Replacements in a nanobody against a Rieske iron-sulfur protein

The target was a Rieske (2Fe-2S) iron-sulfur domain protein from Methanosarcinales.

Target sequence: MDIKGVQVISAGSWVYVMDEKDLKEESPVSVSVNRTSIMLVKKSGKIYAVSNKCAHMECPLSRGTLDGYTIKCPCHDWIFDIRTGEFLVAKEIKIPVFRCMVSNQKIMIDMEGVKL

Starting nanobody, numbered sequentially along the chain: EVQLQASGGGLVQAGGSLRLSCAASGRLSSNSFMAWFRQAPGKEREFVTAIRLSSDSTSYTDSVKGRFTISRDNAKNTVYLEMNSLKPEDTAVYYCATFDLSGYSTIYPNDPEVYWGQGTQVTVSS

A model of the two together, with the target as the first chain:
Amino acid sequence: MDIKGVQVISAGSWVYVMDEKDLKEESPVSVSVNRTSIMLVKKSGKIYAVSNKCAHMECPLSRGTLDGYTIKCPCHDWIFDIRTGEFLVAKEIKIPVFRCMVSNQKIMIDMEGVKL
Amino acid sequence: EVQLQASGGGLVQAGGSLRLSCAASGRLSSNSFMAWFRQAPGKEREFVTAIRLSSDSTSYTDSVKGRFTISRDNAKNTVYLEMNSLKPEDTAVYYCATFDLSGYSTIYPNDPEVYWGQGTQVTVSS
């Protein structure tokens, strides 16, 4: 369940989710798009979007600890690379990664997903 | 390298229609989008619509939904923008663009991965 997420329902692949100014550097947030919970992270001026559901027990990754380009799940400390979705211990375990676009200060996510 | 040629702009009265074309030359990956952006005087270039080349799935900015339709012609490597019920607020230079989805980070309009065509002016008089 997203604590700060706003559900966004849209037809099509590119979906507006929030304004770029509202996403603070290194402060993960969650959004909900078509019932998919997505974590957004701004790091060094780039935005990364990954599934907000930890691959272990589906705990919300946006509540975890960001360190560099990794997010540590708050429940059982599984660590994922936000750029690739890979679990650091076993890279064949991956969470979905989403491509982002910023246009006119609006963050948009490609909801058909991006495979690594 | 991909080159894009946009055409079809013009002057039209409010409520009217126009059809823009964007022809691509060079190789486009199956992971690419072709997209339309627009830029009104004094404003930033904004996303209007896109079509995914692998699936033909489309997306639209809210202000054009129901009035604009993007489509493509596989045989001609061309996308079209049908603009109906035009409003003075649609007045802008319209640009077509293409970009690839294989990266992991955000696409910004000024990124080198984004290829732009020359713009075509659309003017909607009241």
């Amino acid at each position: 369940m997203d604590i700060k997420g706003v559900q966004v329902i849209s037809a099509g692949s590119w979906v507006y989710v929030m304004d770029e100014k509202d996403l603070k550097e290194e402060s993960p947030v969650s959004v909900s798009v078509n019932r998919t919970s997505i974590m957004l992270v701004k790091k060094s001026g780039k935005i990364y979007a990954v599934s907000n559901k930890c691959a272990h027990m589906e705990c919300p990754l946006s509540r975890g600890t960001l360190d560099g380009y990794t997010i540590k799940c708050p429940c059982h400390d599984w660590i994922f690379d936000i750029r690739t979705g890979e679990f650091l211990v076993a890279k064949e375990i991956k969470i979905p990664v989403f491509r982002c676009m910023v246009s006119n200060q609006k963050i948009m996510i490609d909801m058909e997903g991006v495979k690594l | 390298e991909v080159q894009l040629q946009a055409s079809g702009g013009g002057l039209v009265q409010a409520g009217g229609s126009l059809r823009l074309s964007c022809a691509a030359s060079g190789r486009l990956s199956s992971n690419s989008f072709m997209a339309w952006f627009r830029q009104a005087p004094g404003k930033e270039r904004e996303f209007v619509t896109a079509i995914r080349l692998s699936s033909d799935s489309t997306s639209y900015t809210d202000s054009v939904k129901g009035r604009f339709t993007i489509s493509r012609d596989n045989a001609k490597n061309t996308v079209y923008l049908e603009m109906n019920s035009l409003k003075p607020e649609d007045t802008a230079v319209y640009y077509c663009a293409t970009f690839d989805l294989s990266g992991y980070s955000t696409i910004y309009p000024n990124d080198p991965e984004v290829y732009w065509g020359q713009g075509t002016q659309v003017t909607v008089s009241s």

All structures and binding effects described here were predicted, not measured.

Round 1 made N31S in CDR1, with G103Y and Y108R in CDR3. The binder's N31 had no steady contact, and its G103 backbone hydrogen-bonded to target R99. Its Y108 lay against target E20 and V102 and hydrogen-bonded to E20 and the G45 backbone. Engineered into the starting design, the trio tightened predicted binding and became the running best. Binder R108 kept the G45 and V102 contacts and formed a salt bridge with target E20, despite the like charge of target K42 nearby. Neither S31 nor Y103 made steady contact, so the charge pair was the likeliest contributor, though it was not tested alone.

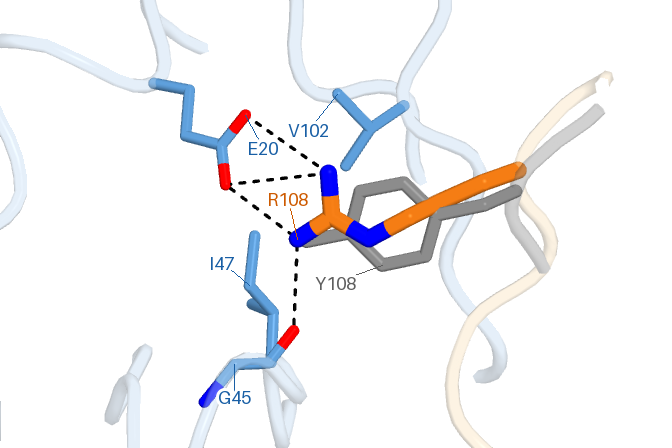
Y108R with the old side chain in gray, the new one in orange, and target E20, G45, I47 and V102 in blue. Only one of the repeated predictions is pictured each time, with dashes for its possible hydrogen bonds; the text goes by what most predictions agree on, which may be fewer bonds.

Round 2 tried R52I in CDR2 and S105T in CDR3. Binder R52 formed salt bridges with target D110 and E112, while binder S105 rested on target Y48 and paired backbones with C100. The replacements left the predicted hold on the target far looser than the running best's, and no reliable pose emerged. Isoleucine cannot pair with acids, and threonine's extra methyl may have crowded the backbone pairing.

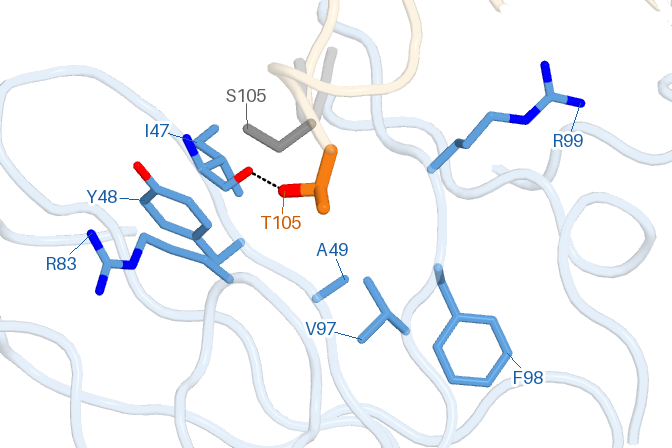
S105T near target Y48, F98 and R99.

Round 3 combined F33L in CDR1, S55G in CDR2 and L101V in CDR3. Binder F33 and L101 both leaned on target W14, L101 also touched target R99, and binder S55 hydrogen-bonded to target E112. The modelled interface was plausibly much less stable, with no trustworthy placement of the binder. Shrinking two side chains around the tryptophan while removing a hydroxyl may have cost too much at once.

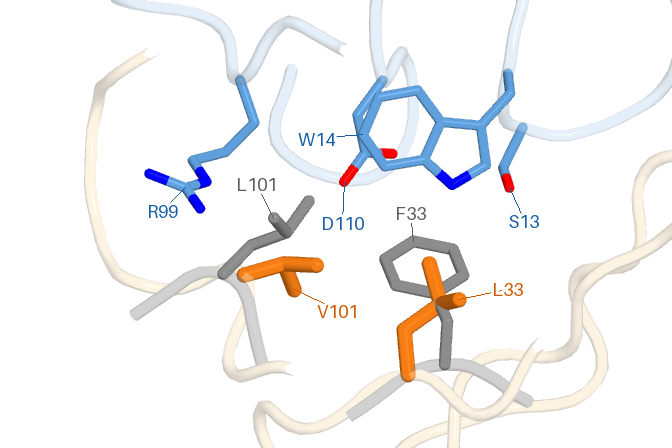
L101V and F33L near target S13, W14, R99 and D110.

Round 4 made S105G and I107T in CDR3. Both old residues paired backbones with target C100, I107 also did so with V102, and S105 touched target Y48. This variant was predicted to be a much weaker binder than the running best, and its position was uncertain. Even backbone bonds depend on side chains to hold a loop in shape, and a flexible glycine plus a polar threonine may have unsettled this stretch.

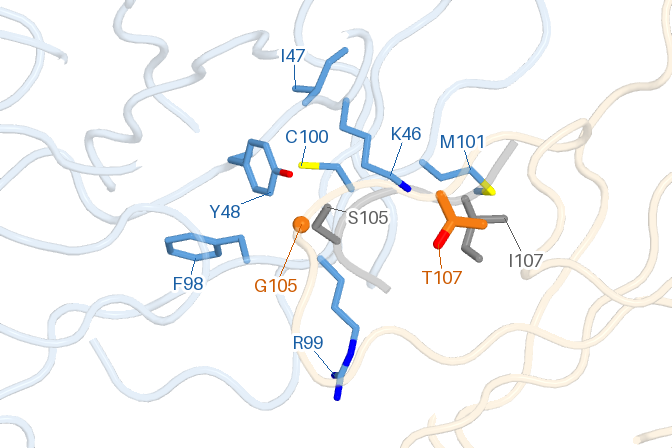
S105G and I107T beside target Y48, R99, C100 and M101.

Round 5 brought together S59P in CDR2 with L101V and Y104R in CDR3. Binder S59 sat against target S13 and W14 and hydrogen-bonded to the W14 backbone. Binder L101 contacted target W14 and R99, which binder Y104 only grazed. Built into the running best, the set sharply loosened predicted binding and gave no dependable pose. Proline cannot donate a hydrogen bond, and the new arginine may have been repelled by target R99.

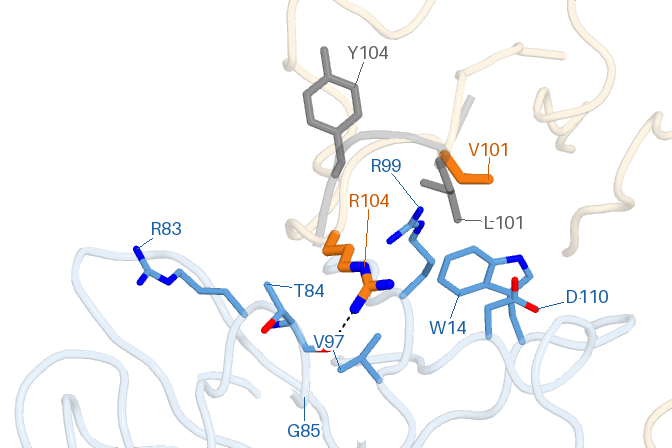
L101V and Y104R near target W14, R83 and R99.

Round 6 tested S59I alone, replacing the serine nestled against target S13 and W14. It left the computed hold far looser, with no convincing bound arrangement. The site probably suited a small polar residue, since isoleucine both adds bulk and lacks the hydroxyl.

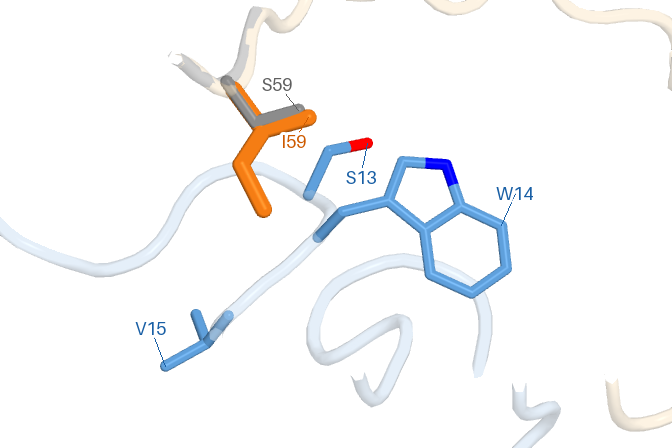
S59I, laid onto the earlier design's pose, beside target S13, W14 and V15.

Round 7 made F99N, L101T and Y104A, all in CDR3. Binder F99 and L101 lay on target W14, and L101 and, faintly, Y104 touched target R99. The predicted interface was plausibly far less stable, and the binder could not be placed reliably. Two polar replacements likely weakened the hydrophobic cover over the tryptophan, though no single replacement could be blamed.

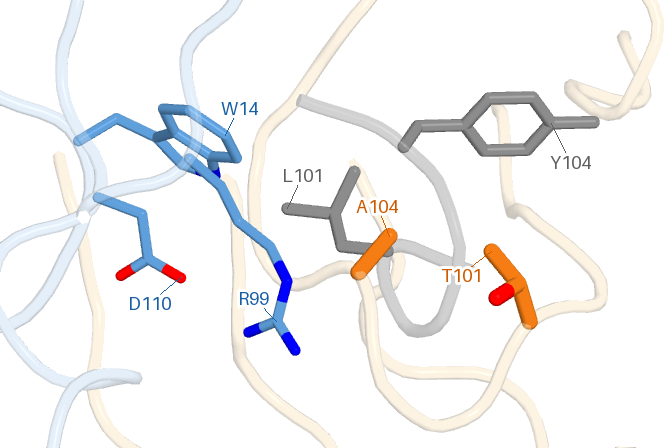
L101T and Y104A, laid onto the earlier design's pose, near target W14, R99 and D110.

Round 8 tried R108S, at the binder residue that bridged to target E20 and contacted G45 and V102. The variant was computed to be a much weaker binder than the running best and had no well-defined pose. Serine was presumably too short to make the contacts that both tyrosine and arginine had managed.

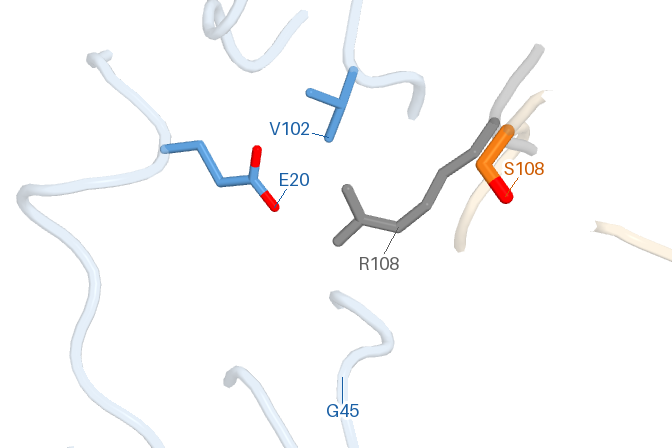
R108S with target E20, G45 and V102.

Round 9 paired F33V in CDR1 with S57N in CDR2. Binder F33 rested on target W14, and binder S57 hydrogen-bonded to target E112. Introduced into the running best, they greatly loosened predicted binding, leaving the pose unresolved. Valine offers a tryptophan much less surface than a ring does, and asparagine may have fitted poorly in the serine's place.

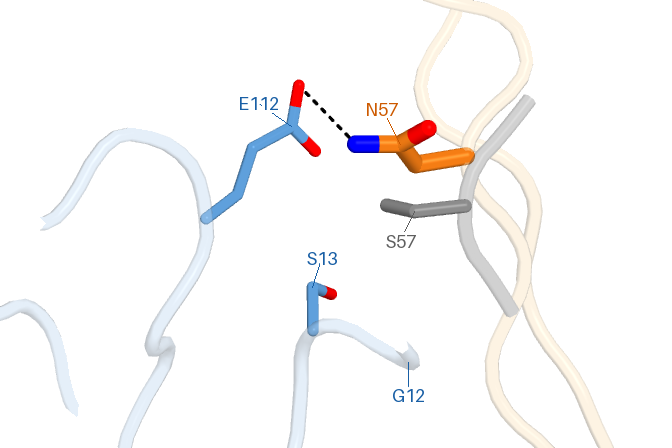
S57N near target G12, S13 and E112.

Round 10 paired D56G in CDR2 with L101V in CDR3. Binder D56 had no steady contact, while binder L101 lay against target W14 and R99 and bonded to R99 through its backbone. The pair left the predicted hold tighter and became the running best. Binder V101 kept the W14 contact and the backbone bond but no longer lay against R99, and binder I107 now touched target M101. G56 made no steady contact, so the contacts hardly explained the gain. Valine's success here suggested that its companion replacements had driven the losses in rounds 3 and 5.

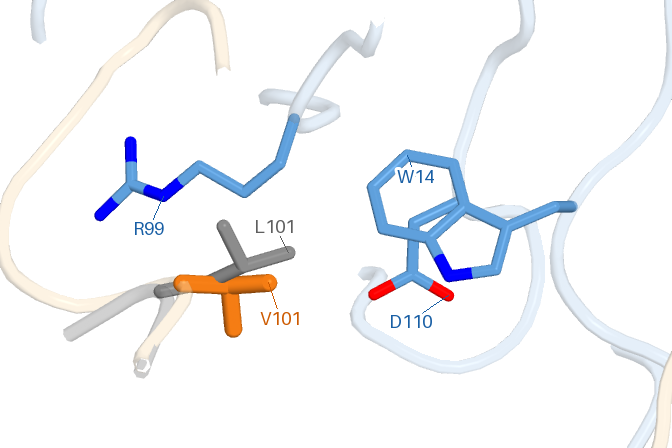
L101V with target W14, R99 and D110.

Round 11 made S59K in CDR2 and I107L in CDR3. Binder S59 touched target S13 and W14, and binder I107 lay on target M101 while pairing backbones with C100 and V102. The modelled interface was plausibly much less stable, with no credible pose. Lysine may have been too large for position 59, like isoleucine, and leucine favors an extended backbone less than the residue it replaced.

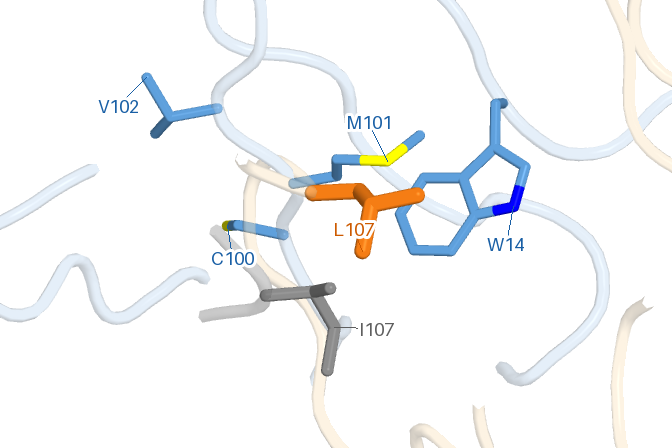
I107L, laid onto the earlier design's pose, beside target W14, C100, M101 and V102.

Round 12 combined F33Q in CDR1, R52P in CDR2 and P109Q in CDR3. Binder F33 touched target S13 and W14, R52 bridged to target D110 and E112, and P109 brushed target V102. The variant was predicted to be a weaker binder than the running best. Binder Q33 still touched target W14 and hydrogen-bonded to it and D110, but P52 lost both salt bridges and Q109 made only glancing contacts. Binder F37 gained contact with target M101, while binder V101 left W14. The new contacts probably could not repay the lost ones.

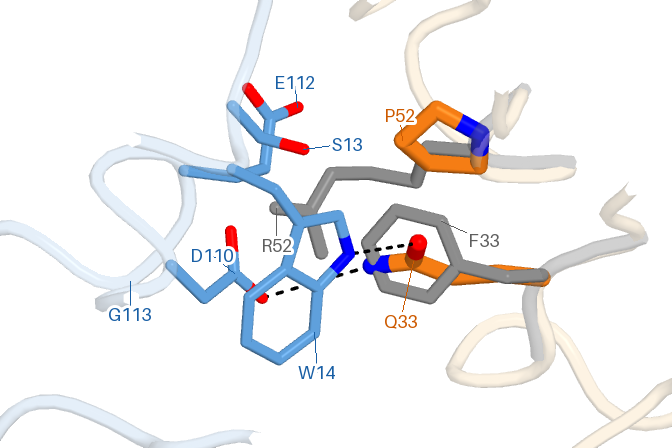
F33Q and R52P near target S13, W14, D110 and E112.

Round 13 tested S55D in CDR2, where the serine by then only skimmed target E112. Placed in the running best, it drastically loosened predicted binding, and no firm pose was found. The likely cause was repulsion between the new aspartate and that glutamate.

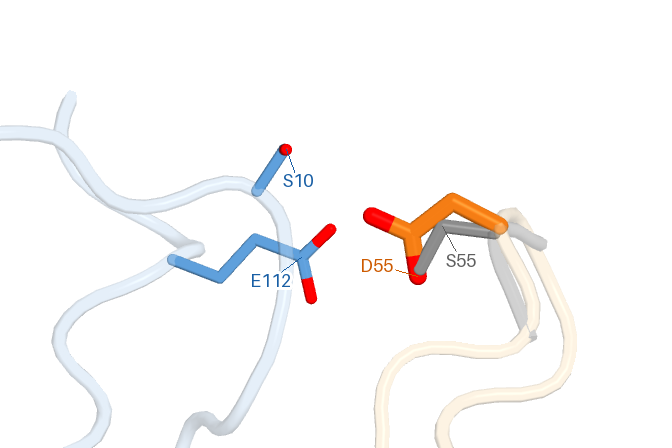
S55D, laid onto the earlier design's pose, near target S10 and E112.

Round 14 made Y104G, I107Y and R108Y in CDR3. The binder's Y104 backbone bonded to target R99, its I107 lay along target C100, M101 and V102, and its R108 contacted target E20, G45 and V102. The set left the expected hold far looser, without a reliable pose. Tyrosine at 108 had been workable at the start but could not form the salt bridge, and a ring at 107 may have crowded the paired backbones.

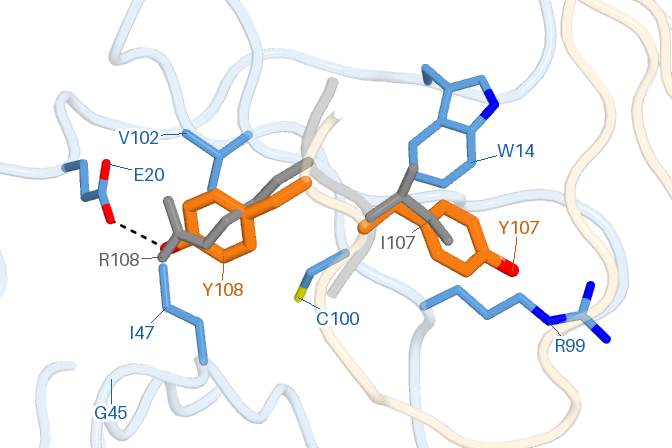
I107Y and R108Y near target E20, R99, C100 and V102.

Round 15 tried Y104G alone, at the CDR3 residue whose backbone bonded to target R99. The predicted interface was plausibly more stable, making this the running best. Binder G104 paired backbones with target F98, probably because glycine let the loop lie closer and extend its pairing along that strand. Binder F33 gained contact with target R99, and binder R52 bonded to the target's G12 backbone while nearing the like charge of R99. A few contacts elsewhere lapsed, including binder F47 with target W14. The result pointed to the two new tyrosines as the trouble in round 14.

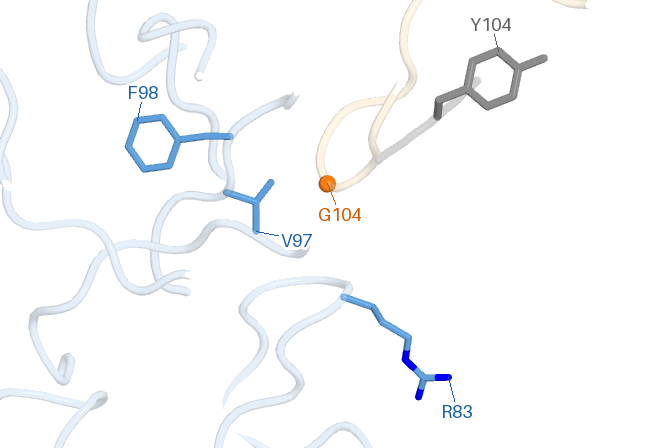
Y104G, with the old binder laid onto the new pose, near target R83, V97 and F98.

The best design overall carried N31S, D56G, L101V, G103Y, Y104G and Y108R. It was predicted to bind far better than the start, with a confidently modelled interface.

Final sequence: EVQLQASGGGLVQAGGSLRLSCAASGRLSSSSFMAWFRQAPGKEREFVTAIRLSSGSTSYTDSVKGRFTISRDNAKNTVYLEMNSLKPEDTAVYYCATFDVSYGSTIRPNDPEVYWGQGTQVTVSS

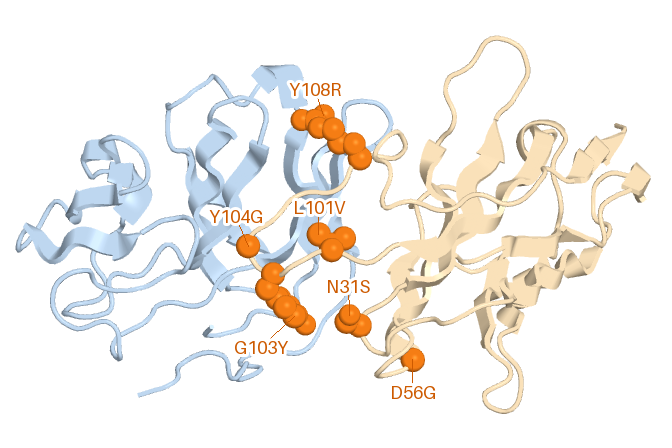
The final complex, with the target in pale blue, the binder in pale orange and the changed side chains as orange spheres.

Against this target, the predictions favored a CDR3 running backbone to backbone along target F98, C100 and V102, with glycine at binder 104, serine at 105 and isoleucine at 107. They favored hydrophobic cover for target W14 and M101, supplied by binder F33, F47, F99 and V101, and a small serine at 59. Arginines suited the acidic sites, with binder R52 at target D110 and E112 and binder R108 at target E20. Binder Y103 also ended up hydrogen-bonded to target R99 and E112.

The single replacements argued against a bulky hydrophobic residue at binder 59, a short one at 108 and an acid at 55. Less directly, the combined replacements argued against giving up binder R52, the rings at 33 and 99, or the isoleucine at 107.